User: The target is a peptidase from Bacteroidales: MISHLWKVTAKKAVGKVAKGMEVEVVKSGTTAKPVIKEIEEAFKRKYGISLISGCSLANFDMVEVK

The starting binder is a nanobody, numbered sequentially along its chain: QVQLQESGGGLVQAGGSLRLSCAASGIESRIDVAAWYRQTPGKQRERIAIILSDGFTYYVDSVKGRFTISRDDAKNTMYLQMNSLIPEDTAVYYCNLLTFGRGSYDEFWGRGTQVTVSS

Backbone model:
């Protein structure tokens, strides 16, 4: 399985997330972008925080690290 | 100027162990993500292990349970503990380091270290 590494950055403050906070997501076997659940899990691991209900992907910049 | 120095490669019997090191110099910020890749002649480089800034690790199935990636941020050094080696692990191993900046990232590569596992 090929892994894909994503850098995910908050574009603005939303709930407990401050603008500019960064997390990393690893996806295996797919080129799809991270989904909200994966981003929330990364915020929980790195910062111990959850995302607000209904949080949109539009709140984040996502860059695949080749 | 950033430089990565890999060490710990060599020849080992099947079933044996090696510990690879990747020492970084000239890096002014924290290393955010570290990874180990390997490559056999004629094939593309494969990322086999990743350690994220939060300590989360990922391994490809072929090395999971046998290899362990770790980091020592005080020394800017990454490690790959390789246990229960098999001939199929024979490859050049490369370390890969990422530092995150504003909206982007910088990527650094080692020159590689040969690992040869004899049957």
């Amino acid at each position: 399985m090929i892994s894909h590494l994503w850098k995910v950055t908050a574009k603005k403050a939303v709930g407990k997330v401050a603008k500019g906070m960064e997390v990393e997501v690893v996806k295996s076997g797919t080129t799809a972008k991270p989904v909200i659940k994966e981003i929330e899990e990364a915020f929980k691991r790195k910062y111990g925080i959850s995302l607000i209900s209904g949080c949109s992907l539009a709140n984040f910049d996502m860059v695949e690290v080749k | 100027q950033v430089q990565l120095q890999e060490s710990g490669g060599g020849l080992v019997q099947a079933g044996g162990s090696l510990r690879l090191s990747c020492a970084a110099s000239g890096i002014e910020s924290r290393i955010d993500v570290a990874a180990w890749y390997r490559q056999t002649p004629g094939k593309q480089r494969e990322r086999i292990a990743i350690i994220l800034s939060d300590g989360f690790t990922y391994y490809v199935d072929s090395v999971k349970g046998r290899f362990t990636i770790s980091r020592d941020d005080a020394k800017n050094t990454m490690y790959l503990q390789m246990n229960s080696l098999i001939p199929e692990d024979t490859a050049v191993y490369y370390c890969n380091l990422l530092t995150f900046g504003r909206g982007s990232y910088d990527e650094f590569w080692g020159r590689g270290t040969q690992v040869t596992v004899s049957s």

All structures and binding outcomes here are computational predictions, and none has been measured.

The first mutant changes D to H at position 54 and G to Q at position 101. D54 forms a salt bridge with target R45 and lies against target K46, while G101 grazes target K7 and E22. What happens?

Model: This pair is predicted to impair binding greatly, so the starting sequence remains the working design. H54 hydrogen-bonds to the backbone of target K46, and Q101's backbone bonds to target K7. However, the salt bridge disappears, and binder Y58 loses its packing against target S28. Removing a negative charge beside two basic residues is probably costly.

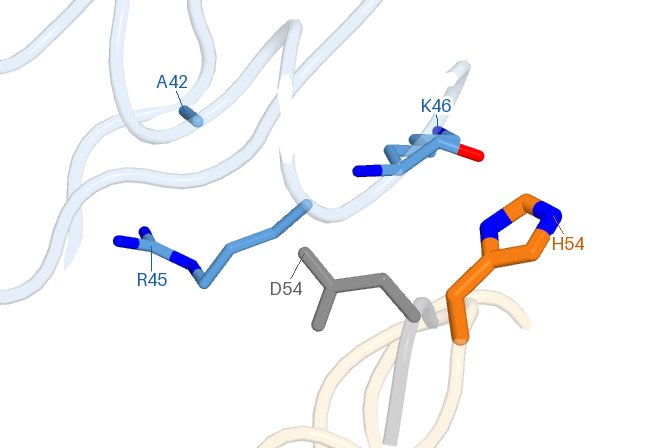
D to H at position 54 is shown near target A42, R45 and K46, with the old side chain gray, the new one orange and target residues blue. Each close-up shows one of several predicted models, with close polar atoms joined by dashes; only those that persist from model to model count as bonds in the text.

User: What about D to S at position 32 with S to G at position 104? D32 only brushes target E24, as S104 does target K7.

Model: Predicted binding is essentially unchanged, and neither substitution is kept. S32 remains peripheral, and G104 gains a backbone hydrogen bond to target K7 without evident benefit.

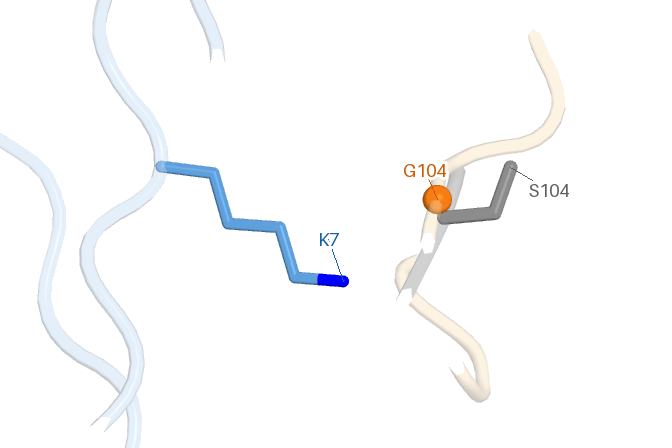
S to G at position 104 is shown with target K7.

User: Next come D to Y at position 32 and L to T at position 52. D32 skims target E24, and L52 in CDR2 rests against target E24 and V26.

Model: The mutant comes out far behind in the prediction and cannot be placed reliably on the target. Threonine may cover target V26 poorly, or tyrosine may be too bulky at 32.

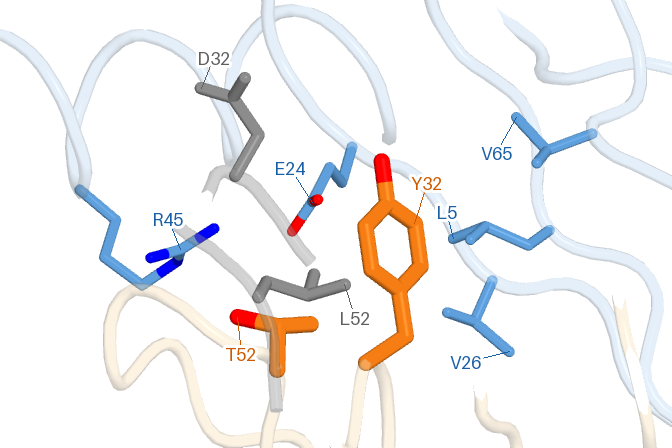
L to T at position 52 and D to Y at position 32 appear with target L5, E24 and V26.

User: In CDR3, L98 and Y105 both contact target V65. What follows from L to T at position 98 and Y to N at position 105?

Model: Together they are predicted to impair binding severely, leaving no dependable bound structure. Smaller, more polar side chains probably deprive target V65 of hydrophobic cover.

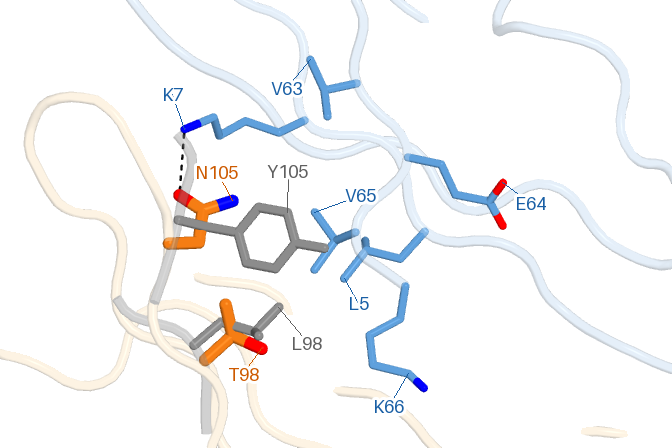
L to T at position 98 and Y to N at position 105 appear with target V63, V65 and K66.

User: How about V to D at position 33 and Y to D at position 58? V33 touches target L5 and E24. Y58 lies across target S3, V26 and S28, hydrogen-bonding to the last.

Model: This mutant falls far behind in the prediction, and its placement is uncertain. Burying carboxylates against nonpolar residues is likely unfavorable, and D33 may also repel target E24.

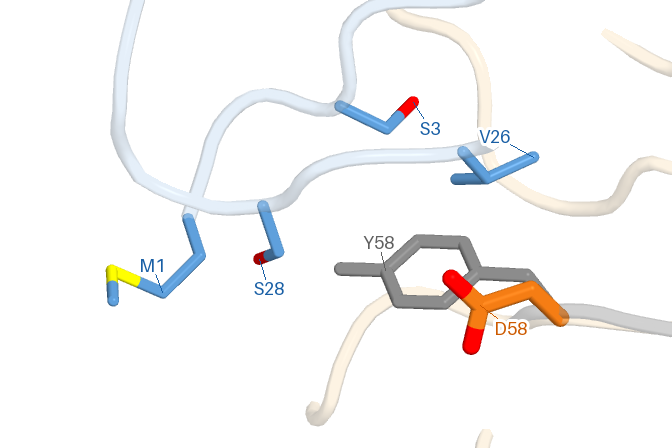
Y to D at position 58 is overlaid on the earlier design's pose, near target S3, V26 and S28.

User: Consider G to R at position 101 and E to Q at position 107. G101 has only glancing contact with target K7 and E22, as does E107 with target K66.

Model: The pair is predicted to improve binding, and this mutant becomes the working design. R101's backbone hydrogen-bonds to target K7, while Q107 stays marginal. Replacing glycine may steady the loop, although neither substitution can be credited alone.

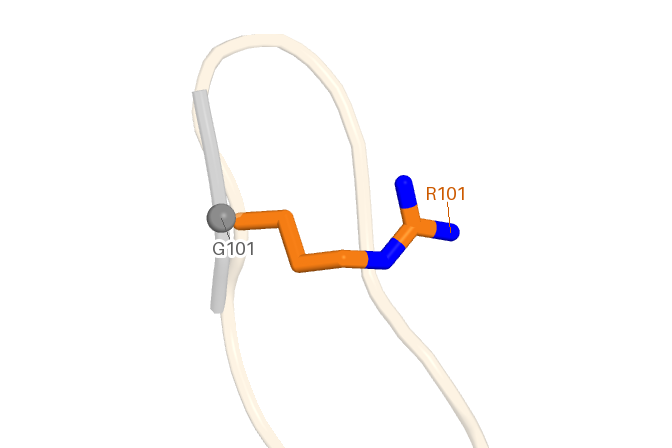
G to R at position 101 is shown, with no target residue close enough to draw.

User: The next mutant has D to E at position 54 and R to G at position 101. D54 pairs with target R45, and R101's backbone bonds to target K7.

Model: It comes out far behind in the prediction. E54 keeps the salt bridge, but its longer side chain brings negative charge near target E24. The backbone bond at 101 vanishes, as does a contact between binder I50 and target L5. Repulsion and a looser loop could both contribute.

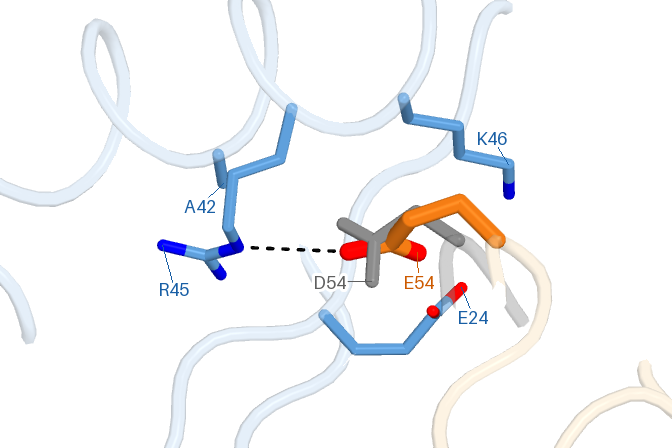
D to E at position 54 is shown with target E24, R45 and K46.

User: What of A to V at position 34 and L to I at position 98? A34 has no consistent target contact, and L98 leans on target V65.

Model: This mutant comes out ahead in the prediction, and both substitutions join the working design. V34 makes no lasting contact, and I98 still meets target V65. Binder F100 now also reaches that valine, and Y105 reaches target V63, though D32 ends up near the like-charged target E24. The beta-branched side chains may subtly reposition the loops.

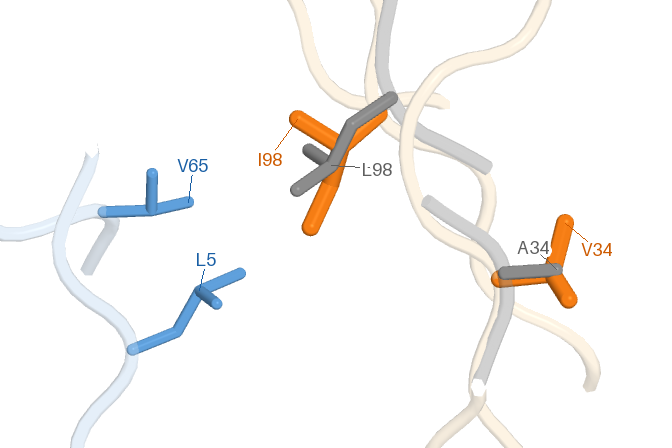
L to I at position 98 and A to V at position 34 appear with target L5 and V65.

User: Now take L to I at position 52 and S to Y at position 104. L52 touches target E24 and V26, and S104's backbone currently bonds to target K7.

Model: The prediction is about level, so the working design stands. I52 loses target V26, but binder F56 picks it up, perhaps compensating. Y104 preserves the backbone bond. Binder Y105 loses target V63, while D32 is no longer close to target E24.

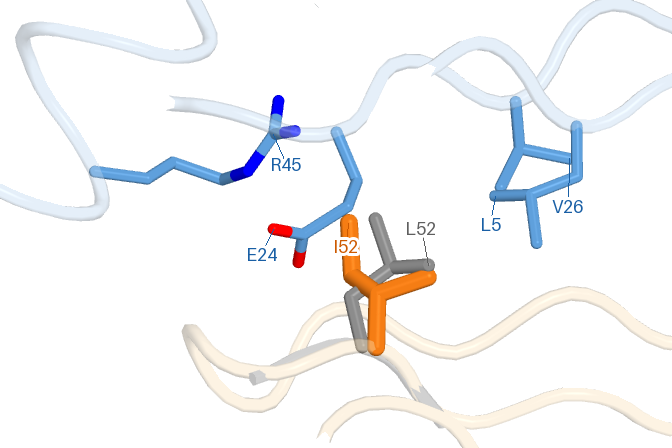
L to I at position 52 is shown with target L5, E24, V26 and R45.

User: And V to K at position 33 with F to D at position 56? V33 sits against target L5 and E24, and F56 against target R45.

Model: These are predicted to impair binding greatly, and no trustworthy arrangement emerges. Although both new charges look complementary to their neighbors, they probably cannot repay the lost nonpolar packing.

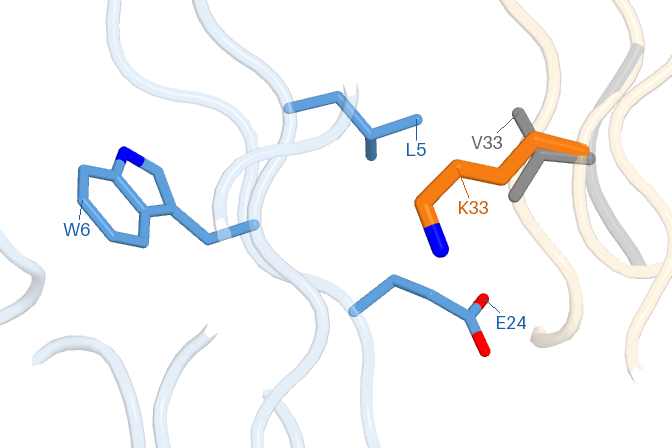
V to K at position 33 is overlaid on the earlier design's pose, near target L5, W6 and E24.

User: Another mutant has L to Y at position 52 and I to D at position 98. L52 meets target E24 and V26, and I98 meets target V65.

Model: The prediction puts it far behind, without a settled binding geometry. Tyrosine may crowd the leucine's space, and aspartate is a poor partner for valine.

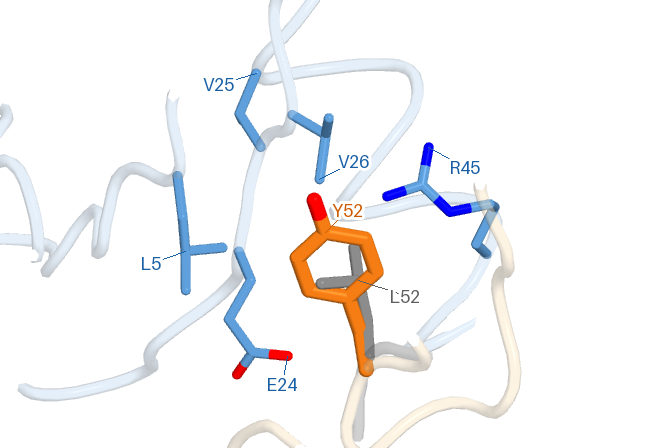
L to Y at position 52 is overlaid on the earlier design's pose, near target E24, V26 and R45.

User: What about V to L at position 33 and R to K at position 101? V33 contacts target L5 and E24, and R101's backbone bonds to target K7.

Model: The pair is predicted to impair binding. Both new residues retain those contacts, but packing is lost between binder I50 and target V26, and between binder Y58 and target S28. The larger leucine may nudge CDR2 away.

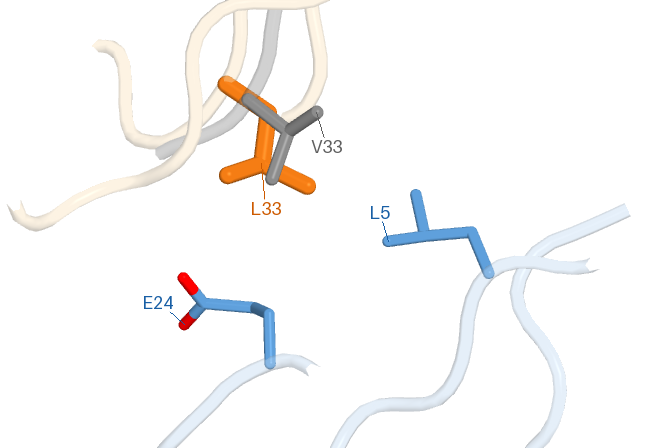
V to L at position 33 is shown with target L5 and E24.

User: Next are L to N at position 52 and S to D at position 53. L52 covers target E24 and V26. S53 hydrogen-bonds to target E24 and K46, and its backbone also bonds to that glutamate.

Model: This mutant lands far behind in the prediction, with its position on the target unresolved. Asparagine probably sacrifices hydrophobic contact, while aspartate would face an acidic partner.

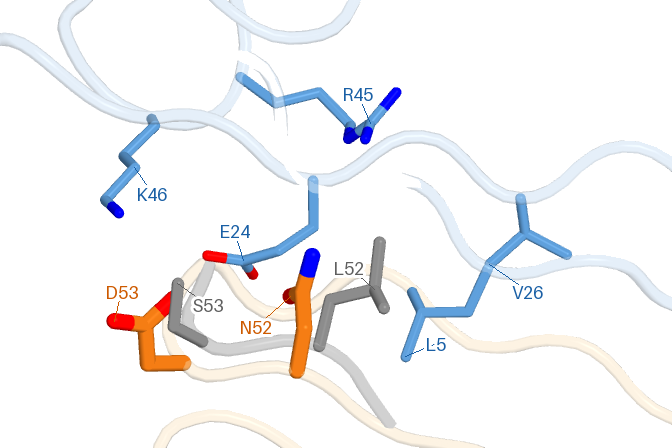
L to N at position 52 and S to D at position 53 are overlaid on the earlier design's pose, near target E24, V26 and K46.

User: Suppose S to D at position 53 comes with F to V at position 100. S53 bonds to target E24 and K46, and F100 spans target K7, E24 and V65.

Model: That is predicted to impair binding severely. D53 gains a salt bridge to target K46, but trades its hydrogen bonds to target E24 for likely repulsion. V100 hardly reaches the target, and binder R101 and S104 lose their backbone bonds to target K7, suggesting that the phenyl ring helps position CDR3.

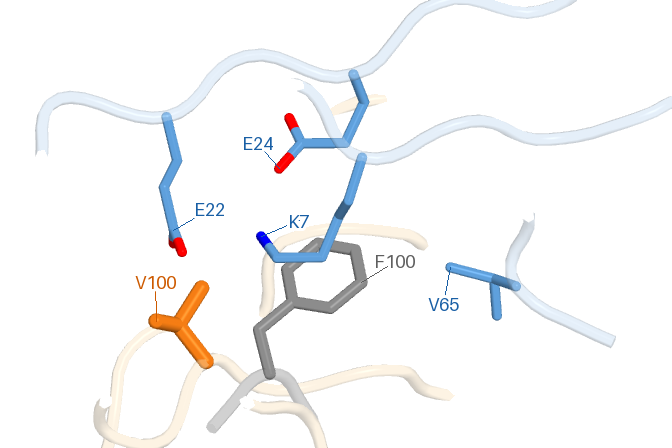
F to V at position 100 is shown with target K7, E22, E24 and V65.

User: How does D to E at position 54 fare with Y to N at position 58? D54 engages target R45 and K46, and Y58 engages target S3, V26 and S28.

Model: The mutant comes out far behind in the prediction. E54 again keeps the salt bridge while approaching target E24, and N58 retains only target V26. Binder V33 and L52 also lose some packing. Charge repulsion and the missing ring plausibly both matter.

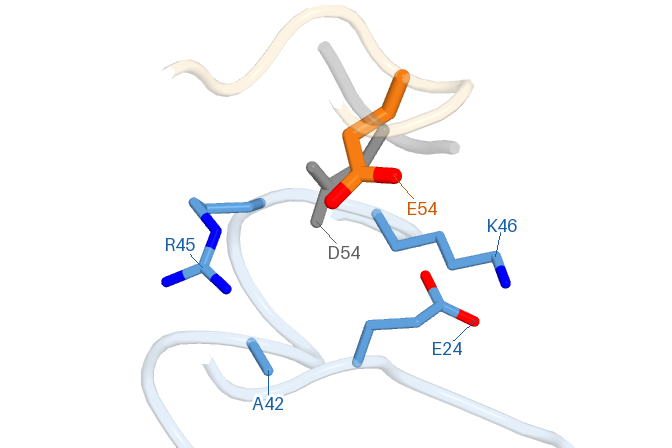
D to E at position 54 appears with target E24, A42, R45 and K46.

User: Then there are V to N at position 33 and R to Y at position 101. V33 rests on target L5 and E24, and R101's backbone bonds to target K7.

Model: They are predicted to impair binding greatly. N33 hydrogen-bonds to target E24 but gives up target L5, and Y101 lacks the backbone bond. Binder I50 and Y58 lose packing too. The new polar contact apparently cannot offset these losses.

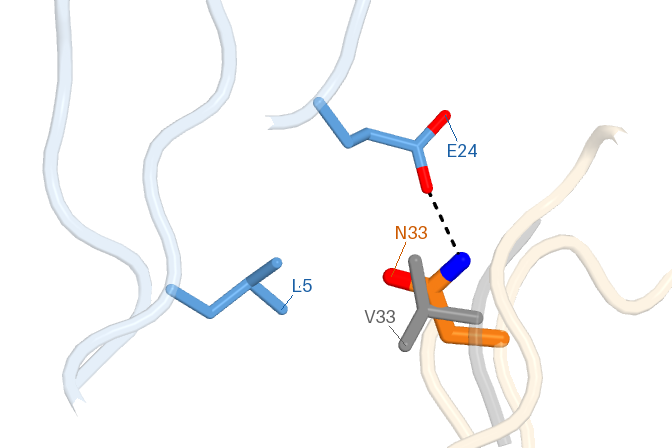
V to N at position 33 is shown with target L5 and E24.

User: What happens with D to G at position 32 and S to G at position 104? D32 now sits near the like-charged target E24, and S104's backbone bonds to target K7.

Model: The pair is predicted to improve binding and enters the working design. G32 only grazes target E24, and G104 keeps the backbone bond. Relief of repulsion is plausible, since the earlier, neutral S32 and G104 mutant started from a design without that close approach of charges. Glycine's flexibility could also contribute.

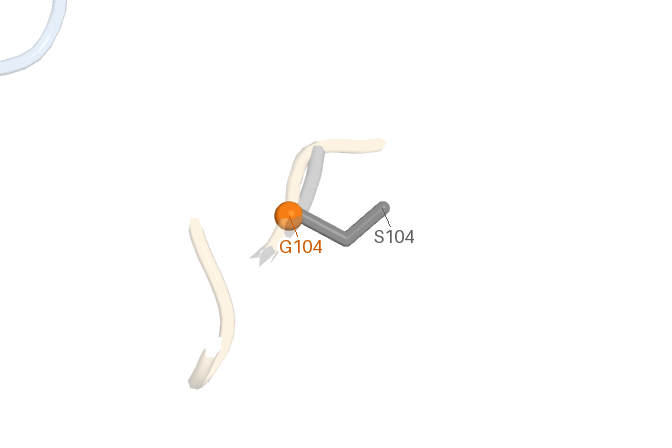
S to G at position 104 is shown, with no target residue near enough to draw.

User: And G to D at position 104 with Q to Y at position 107? G104's backbone bonds to target K7, and Q107 bonds to the backbone of target K66.

Model: This mutant comes out behind in the prediction. Both bonds persist, and Y107 adds packing against target V65 and K66, so the contacts do not explain the result.

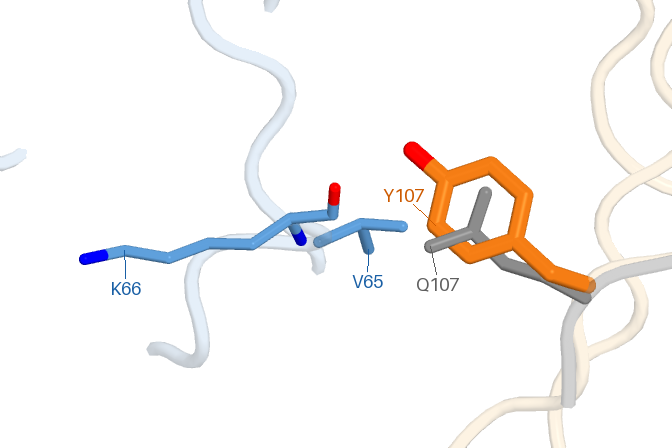
Q to Y at position 107 is shown with target V65 and K66.

User: What about D to Y at position 54 and F to Q at position 100? D54 pairs with target R45, and F100 lies against target K7, E24 and V65.

Model: These are predicted to impair binding severely. Y54 bonds to the backbone of target E24 but cannot form the salt bridge, and Q100 rests only against target E22. Binder Y58 also loses target S3 and S28. Losing both charge pairing and the ring at 100 is the likely cause.

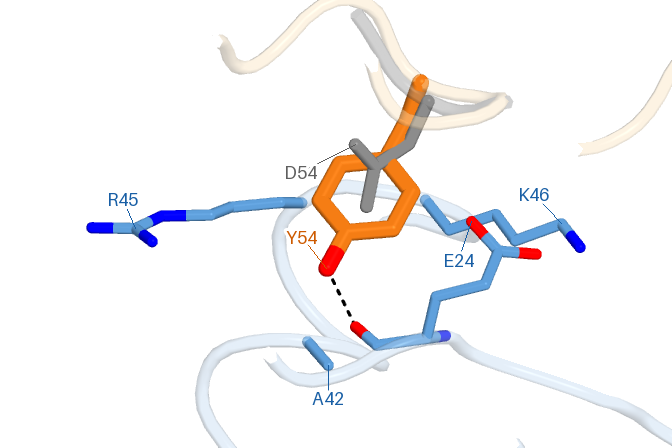
D to Y at position 54 is shown with target E24, R45 and K46.

User: Which design is best overall?

Model: The working design carrying G32, V34, I98, R101, G104 and Q107 comes out far ahead of the start in the prediction, with a confidently modelled interface: QVQLQESGGGLVQAGGSLRLSCAASGIESRIGVVAWYRQTPGKQRERIAIILSDGFTYYVDSVKGRFTISRDDAKNTMYLQMNSLIPEDTAVYYCNLITFRRGGYDQFWGRGTQVTVSS

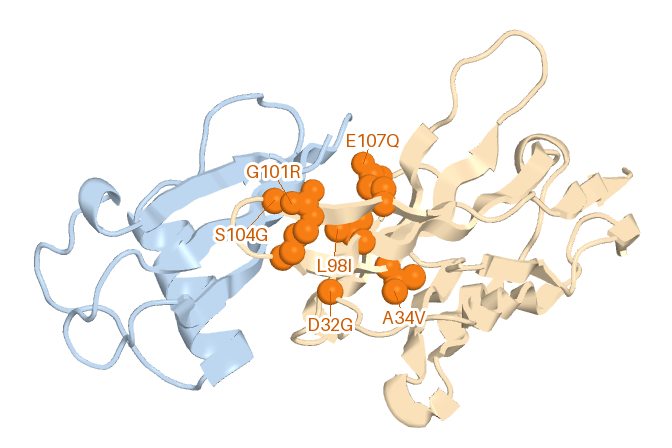
The final complex shows the target in pale blue and the binder in pale orange, with side chains that differ from the start as orange spheres.

User: What does this target want from a binder?

Model: Because substitutions come in pairs, individual preferences are inferences. The predictions favor compact hydrophobic residues at binder positions 33, 50, 52 and 98, covering target L5, V26 and V65, alongside aromatic rings at 56, 58, 100 and 105. They favor serine at 53 to hydrogen-bond with target E24 and K46, and a short acidic aspartate at 54 to pair with target R45. Binder R47 bonds to target S3, though no mutant tests it. In CDR3, the backbone at 101 and 104 holds target K7, while Y105 and Q107 bond to the backbone of target K66.

The predictions disfavor polar or charged replacements at the hydrophobic positions, extra bulk at 33 or 52, loss of the aromatic rings, and negative charge near target E24, whether from aspartate at 32 or 53 or glutamate at 54.